Biochemist: The target is a DUF1902 domain-containing protein from Hyphomicrobiales: MSEKLRVICYQDHGVWLAQALEHDICVQADSLDDLYGRLEVAVRLESESGGLDNIAPAPAHFQRMWDKKAGSYTPMSANSDHYEMALAA

The starting nanobody, numbered sequentially along its chain, is: QVQLQESGGGLVQAGGSLRLSCKASGIILSRLITTWYRQAPGKERELVALIYRSGDTYTVDSVKGRFTISRDNVQNTVYLEMNNLKPEDTAVYYCNAFRLFAELDYWGQGTQVTVSS

Co-folded model of the target and the binder:
Amino acid sequence: MSEKLRVICYQDHGVWLAQALEHDICVQADSLDDLYGRLEVAVRLESESGGLDNIAPAPAHFQRMWDKKAGSYTPMSANSDHYEMALAA
Amino acid sequence: QVQLQESGGGLVQAGGSLRLSCKASGIILSRLITTWYRQAPGKERELVALIYRSGDTYTVDSVKGRFTISRDNVQNTVYLEMNNLKPEDTAVYYCNAFRLFAELDYWGQGTQVTVSS
Repeated sequence: MSEKLRVICYQDHGVWLAQALEHDICVQADSLDDLYGRLEVAVRLESESGGLDNIAPAPAHFQRMWDKKAGSYTPMSANSDHYEMALAA
Repeated sequence: QVQLQESGGGLVQAGGSLRLSCKASGIILSRLITTWYRQAPGKERELVALIYRSGDTYTVDSVKGRFTISRDNVQNTVYLEMNNLKPEDTAVYYCNAFRLFAELDYWGQGTQVTVSS
């Protein structure tokens, strides 16, 4: 069964960050578009090195950020069944 | 039909240079993440370098300063310029282009690089 990744995106001191919830994977970039590319690479490489199942969920406060999110969207894809991304409030 | 075609491999003496090419058809490489991997006999495939859609690049430490990835959007081609080659760089080099969130993942068939001492 495929597993959906929820990803919360936010800025900290002018830097964009993306944090997956189901697996503790975090990336940073100077723009939102670059952030998506870096996340894709990070998830791809972790999947290759041992699979995502060995990576524990993100720290709990990211779930609280997700619950307060400003909105969600699917970057560059109208029909991704595997990913949901949102901006923090 | 999507195709990635590597070229530019061959036999070279240590200290020499090669430029690998990955020409794409059926897709536009500037819309994907393009990666060079290599695999030596008896070893696992390893990342060498990648270029993001933005044009930003990443190169692994073992080849940093010697290898450079670049993209020509007019020719729809990604390059790997390899300088100061060492025998340990001997491998089959693979071009990969992907977009994980769109479930796109394309591979070339590889090109052999052999570095003699």

Structural biologist: All structures and binding changes here are computed predictions, unconfirmed by measurement.

Biochemist: The first step gives the nanobody aspartate in place of Ile33 and leucine in place of Phe101. Is predicted binding diminished?

Structural biologist: Yes, severely, by prediction. In CDR1, Ile33 rests against the target's helical Gly37, Glu40 and Val41; in CDR3, Phe101 contacts the target's Leu39, Glu40, Tyr83 and Met85. The variant finds no reliable pose. Burying a charge or losing the ring could each be responsible.

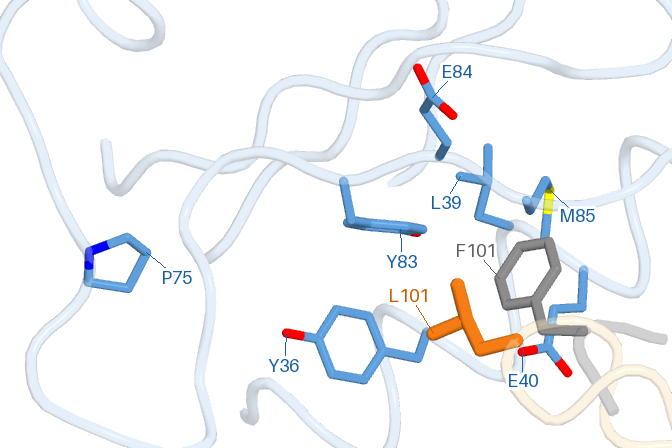
Leucine in place of Phe101 near target Leu39, Tyr83 and Met85, with old side chain gray, new orange and target blue. Each close-up shows one of several predicted models, with close polar atoms joined by dashes; the text counts only contacts that most of the models share.

Biochemist: With only isoleucine in place of Phe101, is the nanobody predicted to bind weaker or stronger?

Structural biologist: Much weaker, most likely, with no dependable placement. Isoleucine stays hydrophobic, but probably cannot fill the space the flat ring occupies.

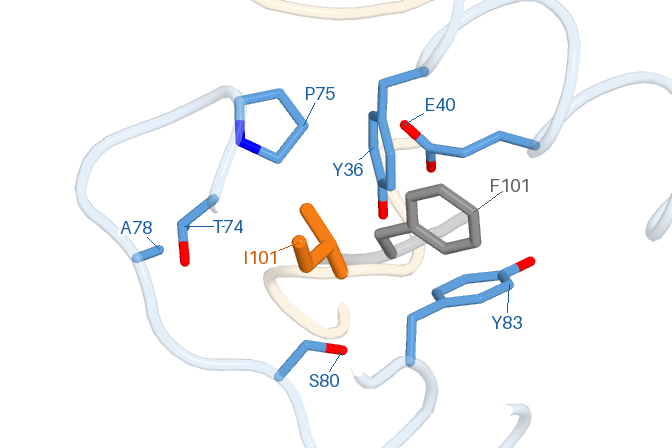
Isoleucine in place of Phe101, with target Tyr36, Glu40 and Tyr83.

Biochemist: How would you describe the predicted impact of methionine in place of Phe98?

Structural biologist: Strongly negative, most likely. This CDR3 ring lies across the target's Glu40, Val41 and Arg44. With flexible methionine the pose becomes uncertain, suggesting that a broad, rigid face matters.

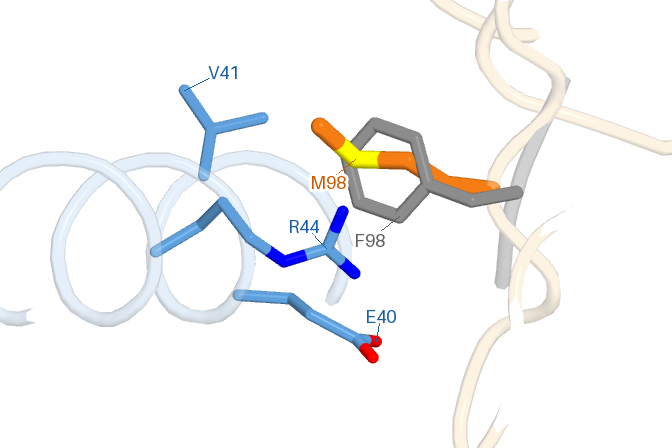
Methionine in place of Phe98, with target Glu40, Val41 and Arg44.

Biochemist: Do proline in place of Arg99 and tryptophan in place of Phe101 diminish modelled binding?

Structural biologist: Yes, predicted binding drops sharply, and no convincing complex emerges. Arg99 originally hydrogen-bonds to the backbone of the target's Met76. Proline may distort CDR3, or tryptophan may be too bulky.

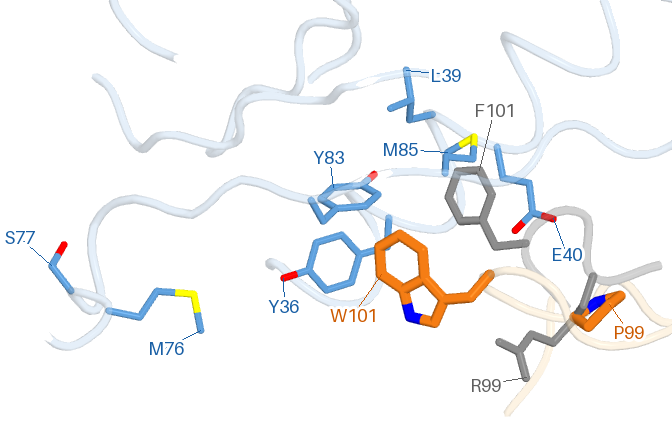
Proline in place of Arg99 and tryptophan in place of Phe101, with target Met76, Tyr83 and Met85.

Biochemist: Is the variant with glutamate in place of Ala102 expected to bind weaker or stronger?

Structural biologist: Stronger, most likely, so this becomes the incumbent. Alanine makes no lasting contact from this CDR3 position, whereas glutamate brushes the target's Tyr36 and its loop from Pro75 to Ala78. The binder's Asp56 also gains a salt bridge to target Arg38, although Phe101 loses a backbone hydrogen bond to target Glu40. The benefit may be partly indirect.

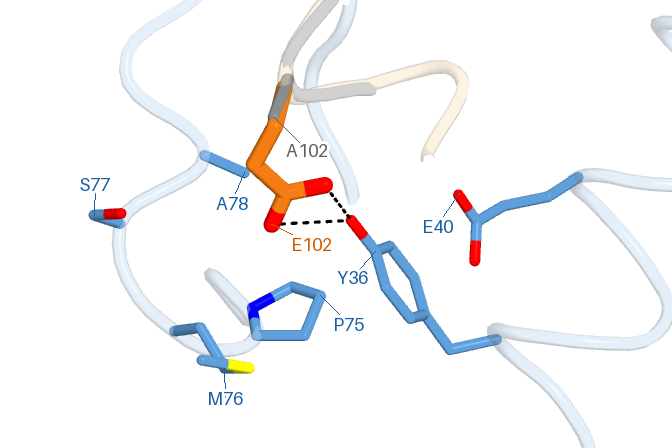
Glutamate in place of Ala102, with target Tyr36 and Pro75 through Ala78.

Biochemist: With Glu102 carried forward, what is the computed impact of alanine in place of Phe98?

Structural biologist: Very negative, most likely; the binder has no clear position. A methyl group presumably cannot replace the ring's packing against target Glu40 and Arg44.

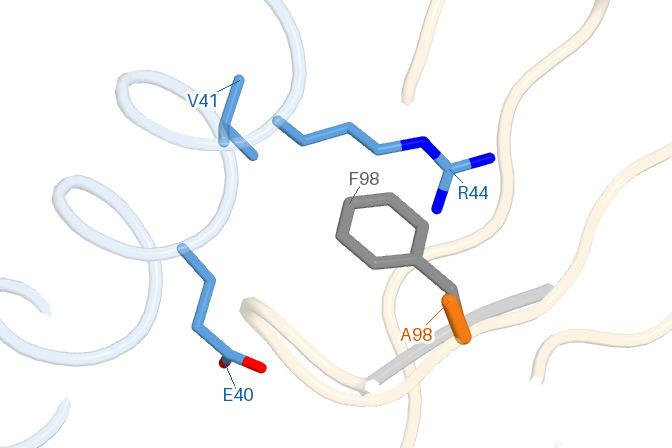
Alanine in place of Phe98, overlaid on the earlier pose, with target Glu40, Val41 and Arg44.

Biochemist: Is modelled binding diminished with tyrosine in place of Phe98 and lysine in place of Glu103?

Structural biologist: No, it is predicted to stay about level, and the incumbent remains. Tyrosine keeps a ring against target Arg44, though not Glu40. Further along CDR3, lysine trades glutamate's hydrogen bond to target Ser80 for one to His82, so either charge apparently finds a partner.

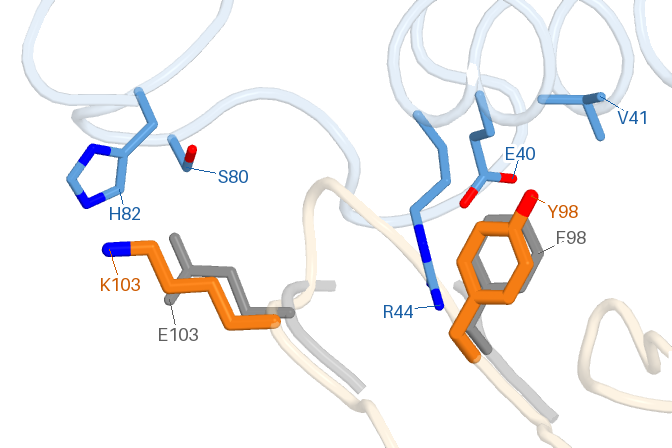
Tyrosine in place of Phe98 and lysine in place of Glu103, with target Arg44, Ser80 and His82.

Biochemist: Is predicted binding weaker or stronger with tyrosine in place of Arg53 and serine in place of Asp105?

Structural biologist: Far weaker, most likely, with no settled pose. Arg53 in CDR2 forms a salt bridge with target Asp33, and Asp105 in CDR3 with target Arg44. Both charges vanish together, so neither can be singled out.

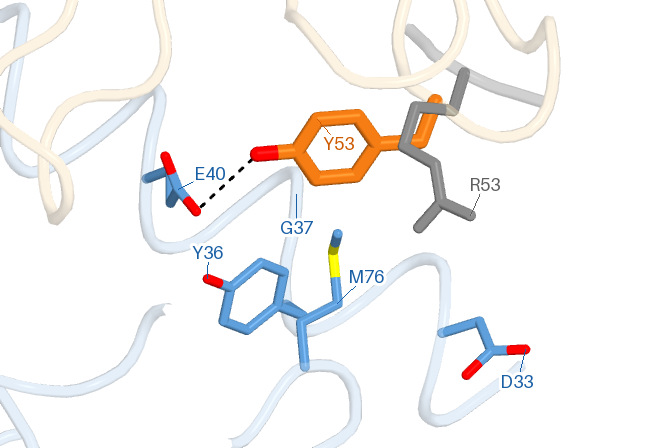
Tyrosine in place of Arg53, with target Asp33, Tyr36 and Glu40.

Biochemist: How would you describe the expected effect of tyrosine in place of both Leu32 and Phe98?

Structural biologist: Very damaging, most likely; the docking becomes unreliable. Leu32 in CDR1 has no consistent target contact, but it is the likelier cause, since Tyr98 was tolerated alongside Lys103.

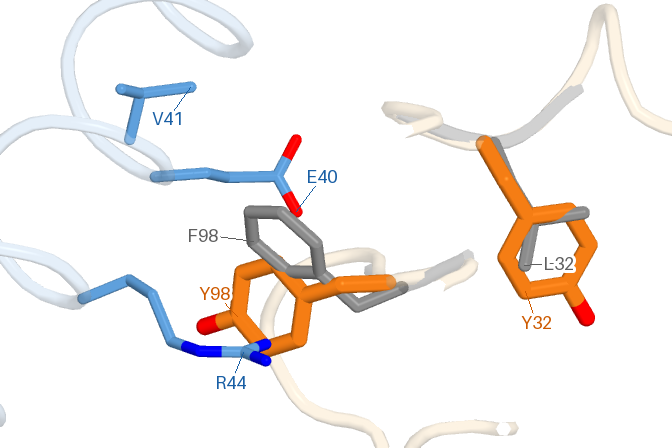
Tyrosine in place of Leu32 and Phe98, overlaid on the earlier pose, with target Glu40, Val41 and Arg44.

Biochemist: Does tyrosine in place of Leu32 diminish computed binding by itself?

Structural biologist: Yes, heavily, in the prediction, again without a trustworthy pose. Target contacts don't explain it; perhaps leucine supports the shape of the nanobody's loops.

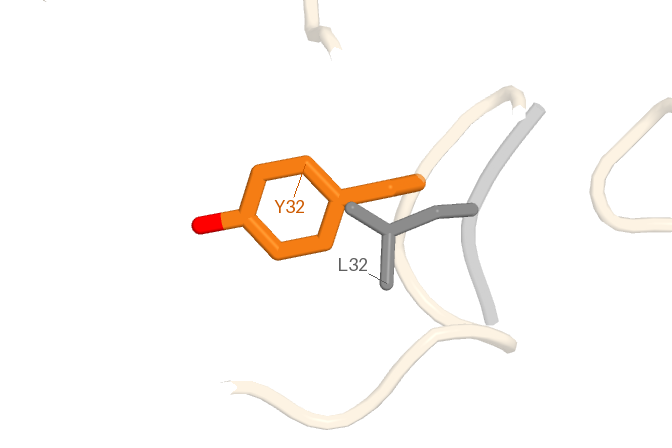
Tyrosine in place of Leu32, with no target residue close enough to draw.

Biochemist: With threonine in place of Arg31 and asparagine in place of Ser54, is the nanobody predicted to bind weaker or stronger?

Structural biologist: Stronger, most likely, making this the incumbent. In CDR1, threonine grazes target Met76, where arginine had no regular contact. In CDR2, serine only skims target Asp34, while the longer asparagine hydrogen-bonds to it. The binder's Arg53 also gains packing against target Tyr36 and a salt bridge to Glu40. The two swaps' contributions cannot be separated.

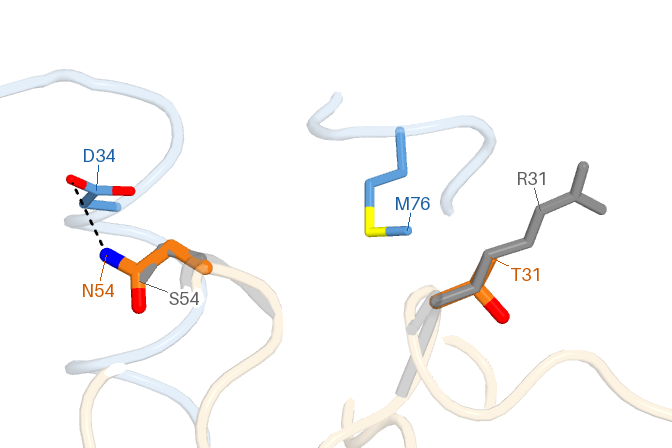
Threonine in place of Arg31 and asparagine in place of Ser54, with target Asp34 and Met76.

Biochemist: Keeping those, what is the predicted impact of histidine in place of Arg99?

Structural biologist: Negative, most likely. Arginine lies against target Met76, while the shorter histidine scarcely reaches Met76 or Glu40. The binder's Arg53 and Glu102 also lose contact with target Tyr36, suggesting that the long side chain steadies this whole patch.

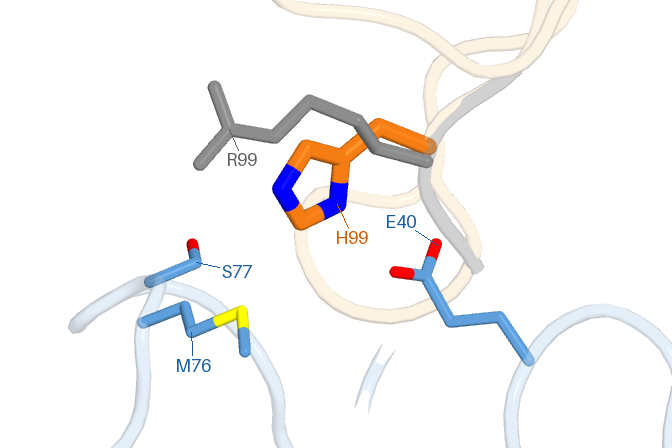
Histidine in place of Arg99, with target Glu40, Met76 and Ser77.

Biochemist: Is modelled binding diminished by aspartate in place of Leu50?

Structural biologist: Yes, greatly, according to the prediction, which yields no firm pose. This CDR2 leucine sits against target Val41, a hydrophobic partner that probably cannot compensate a carboxylate for the water it sheds.

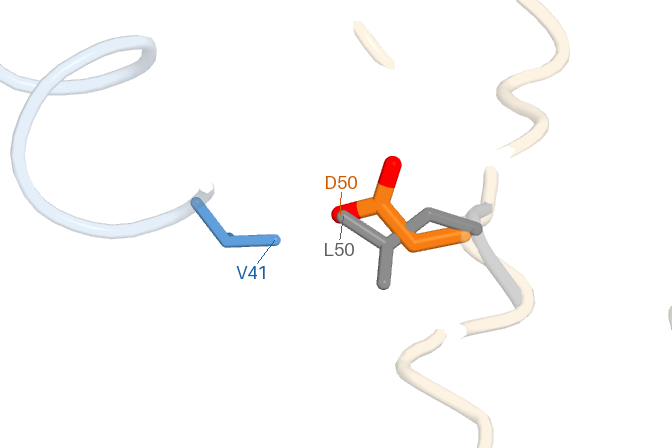
Aspartate in place of Leu50, overlaid on the earlier pose, with target Val41.

Biochemist: Is computed binding weaker or stronger with arginine in place of Tyr52 and isoleucine in place of Asn54?

Structural biologist: Much weaker, most likely, with the placement in doubt. Tyr52 in CDR2 covers target Gly37, Arg38 and Val41. Arginine might be repelled by Arg38, and isoleucine's side chain cannot hydrogen-bond to target Asp34.

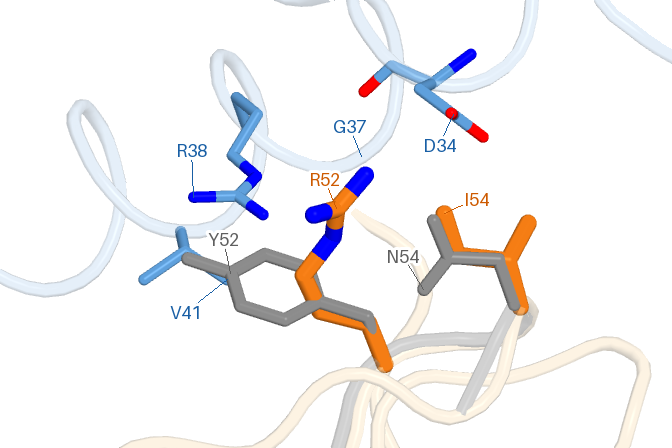
Arginine in place of Tyr52 and isoleucine in place of Asn54, overlaid on the earlier pose, with target Asp34, Arg38 and Val41.

Biochemist: How would you describe the expected effect of tyrosine in place of Asn96 with methionine in place of Glu103?

Structural biologist: Negative, most likely. At the base of CDR3, tyrosine retains asparagine's hydrogen bond to target Arg44 and adds packing, but the binder's Asp105 loses its salt bridge there, possibly through crowding. Methionine touches target His82 without the hydrogen bond glutamate now makes to it.

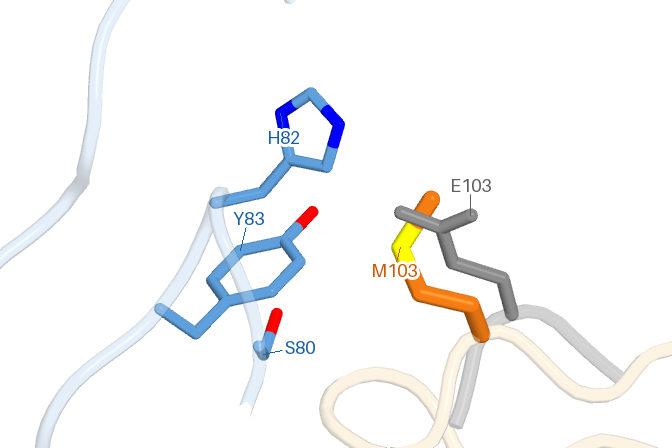
Methionine in place of Glu103, with target Ser80, His82 and Tyr83.

Biochemist: Do aspartate in place of Tyr52 and alanine in place of Leu100 diminish modelled binding?

Structural biologist: No, predicted binding is roughly unchanged, so the incumbent stays. Aspartate keeps only a faint contact with target Val41. In CDR3, alanine gives up leucine's packing against target Val43 and Tyr83, but reaches His82 and preserves the backbone hydrogen bond to Glu40. The pose shifts, and new framework contacts, Tyr37 with target Arg44 and Leu47 with target Glu48, may compensate.

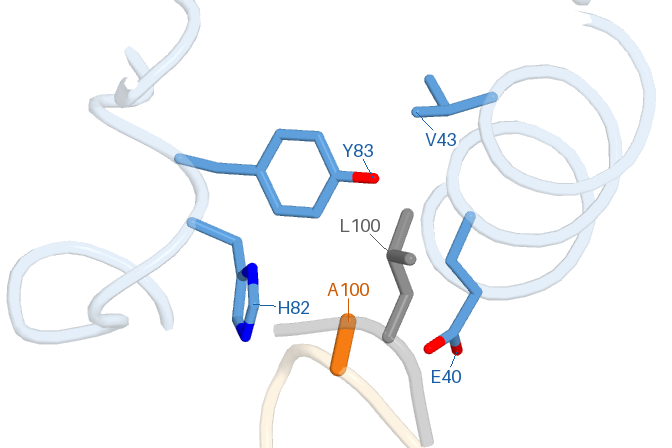
Alanine in place of Leu100, with target Glu40, Val43, His82 and Tyr83.

Biochemist: Is the variant with glutamine in place of Tyr52 and glycine in place of Phe101 expected to bind weaker or stronger?

Structural biologist: Far weaker, most likely, with no credible pose. Both rings go, but earlier steps point toward Phe101: glycine leaves nothing to fit among target Tyr36, Leu39, Tyr83 and Met85.

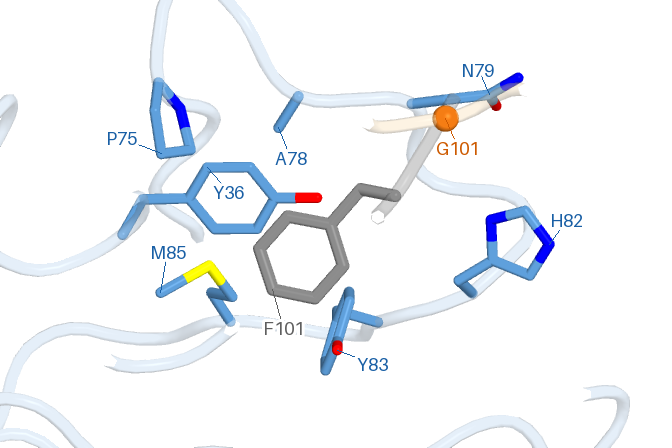
Glycine in place of Phe101, with target Tyr36, Tyr83 and Met85.

Biochemist: What is the predicted impact of tyrosine in place of Phe101?

Structural biologist: Strongly negative, most likely. The ring still meets target Tyr36 and Tyr83 but loses Leu39 and Met85, while the binder's Arg53 and Arg99 come away from target Met76. The hydroxyl probably fits poorly in this hydrophobic site.

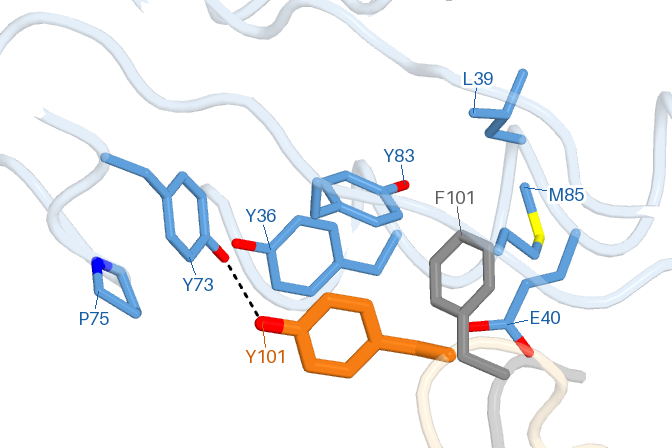
Tyrosine in place of Phe101, with target Tyr36, Leu39, Tyr83 and Met85.

Biochemist: Which design is best overall?

Structural biologist: The incumbent with Thr31, Asn54 and Glu102. It is predicted to bind far better than the start, with moderate confidence in its interface. Its sequence is: QVQLQESGGGLVQAGGSLRLSCKASGIILSTLITTWYRQAPGKERELVALIYRNGDTYTVDSVKGRFTISRDNVQNTVYLEMNNLKPEDTAVYYCNAFRLFEELDYWGQGTQVTVSS

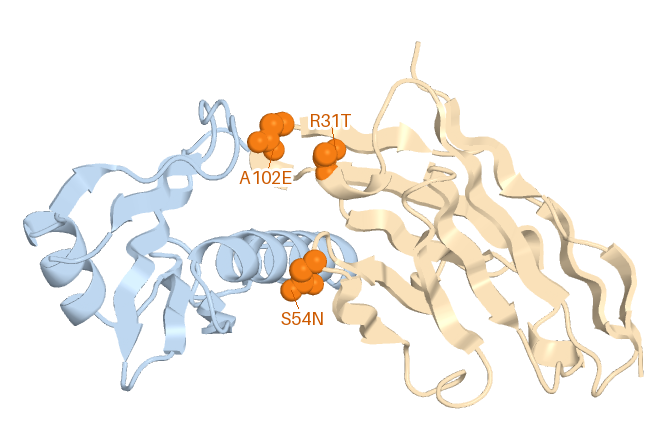
The final complex, target pale blue and binder pale orange, with side chains that differ from the start as orange spheres.

Biochemist: What does this target want from a binder?

Structural biologist: The predictions favor a hydrophobic center: specifically phenylalanine at binder position 101, an aromatic ring at 98 against target Arg44, and Leu50 and probably Ile33 against target Val41. Around it, they favor Glu102 hydrogen-bonding to target Tyr36, the long Arg99 against target Met76, and Thr31 together with Asn54, which bonds to target Asp34. The best model also pairs binder Arg53, Asp56 and Asp105 with target Glu40, Arg38 and Arg44, respectively.

Binder positions 52, 100 and 103 appear more forgiving, though only in certain combinations. The predictions argue against reshaping Phe101, removing the ring at 98, putting a negative charge at 50, or replacing Leu32 with tyrosine, even though that leucine makes no sustained target contact.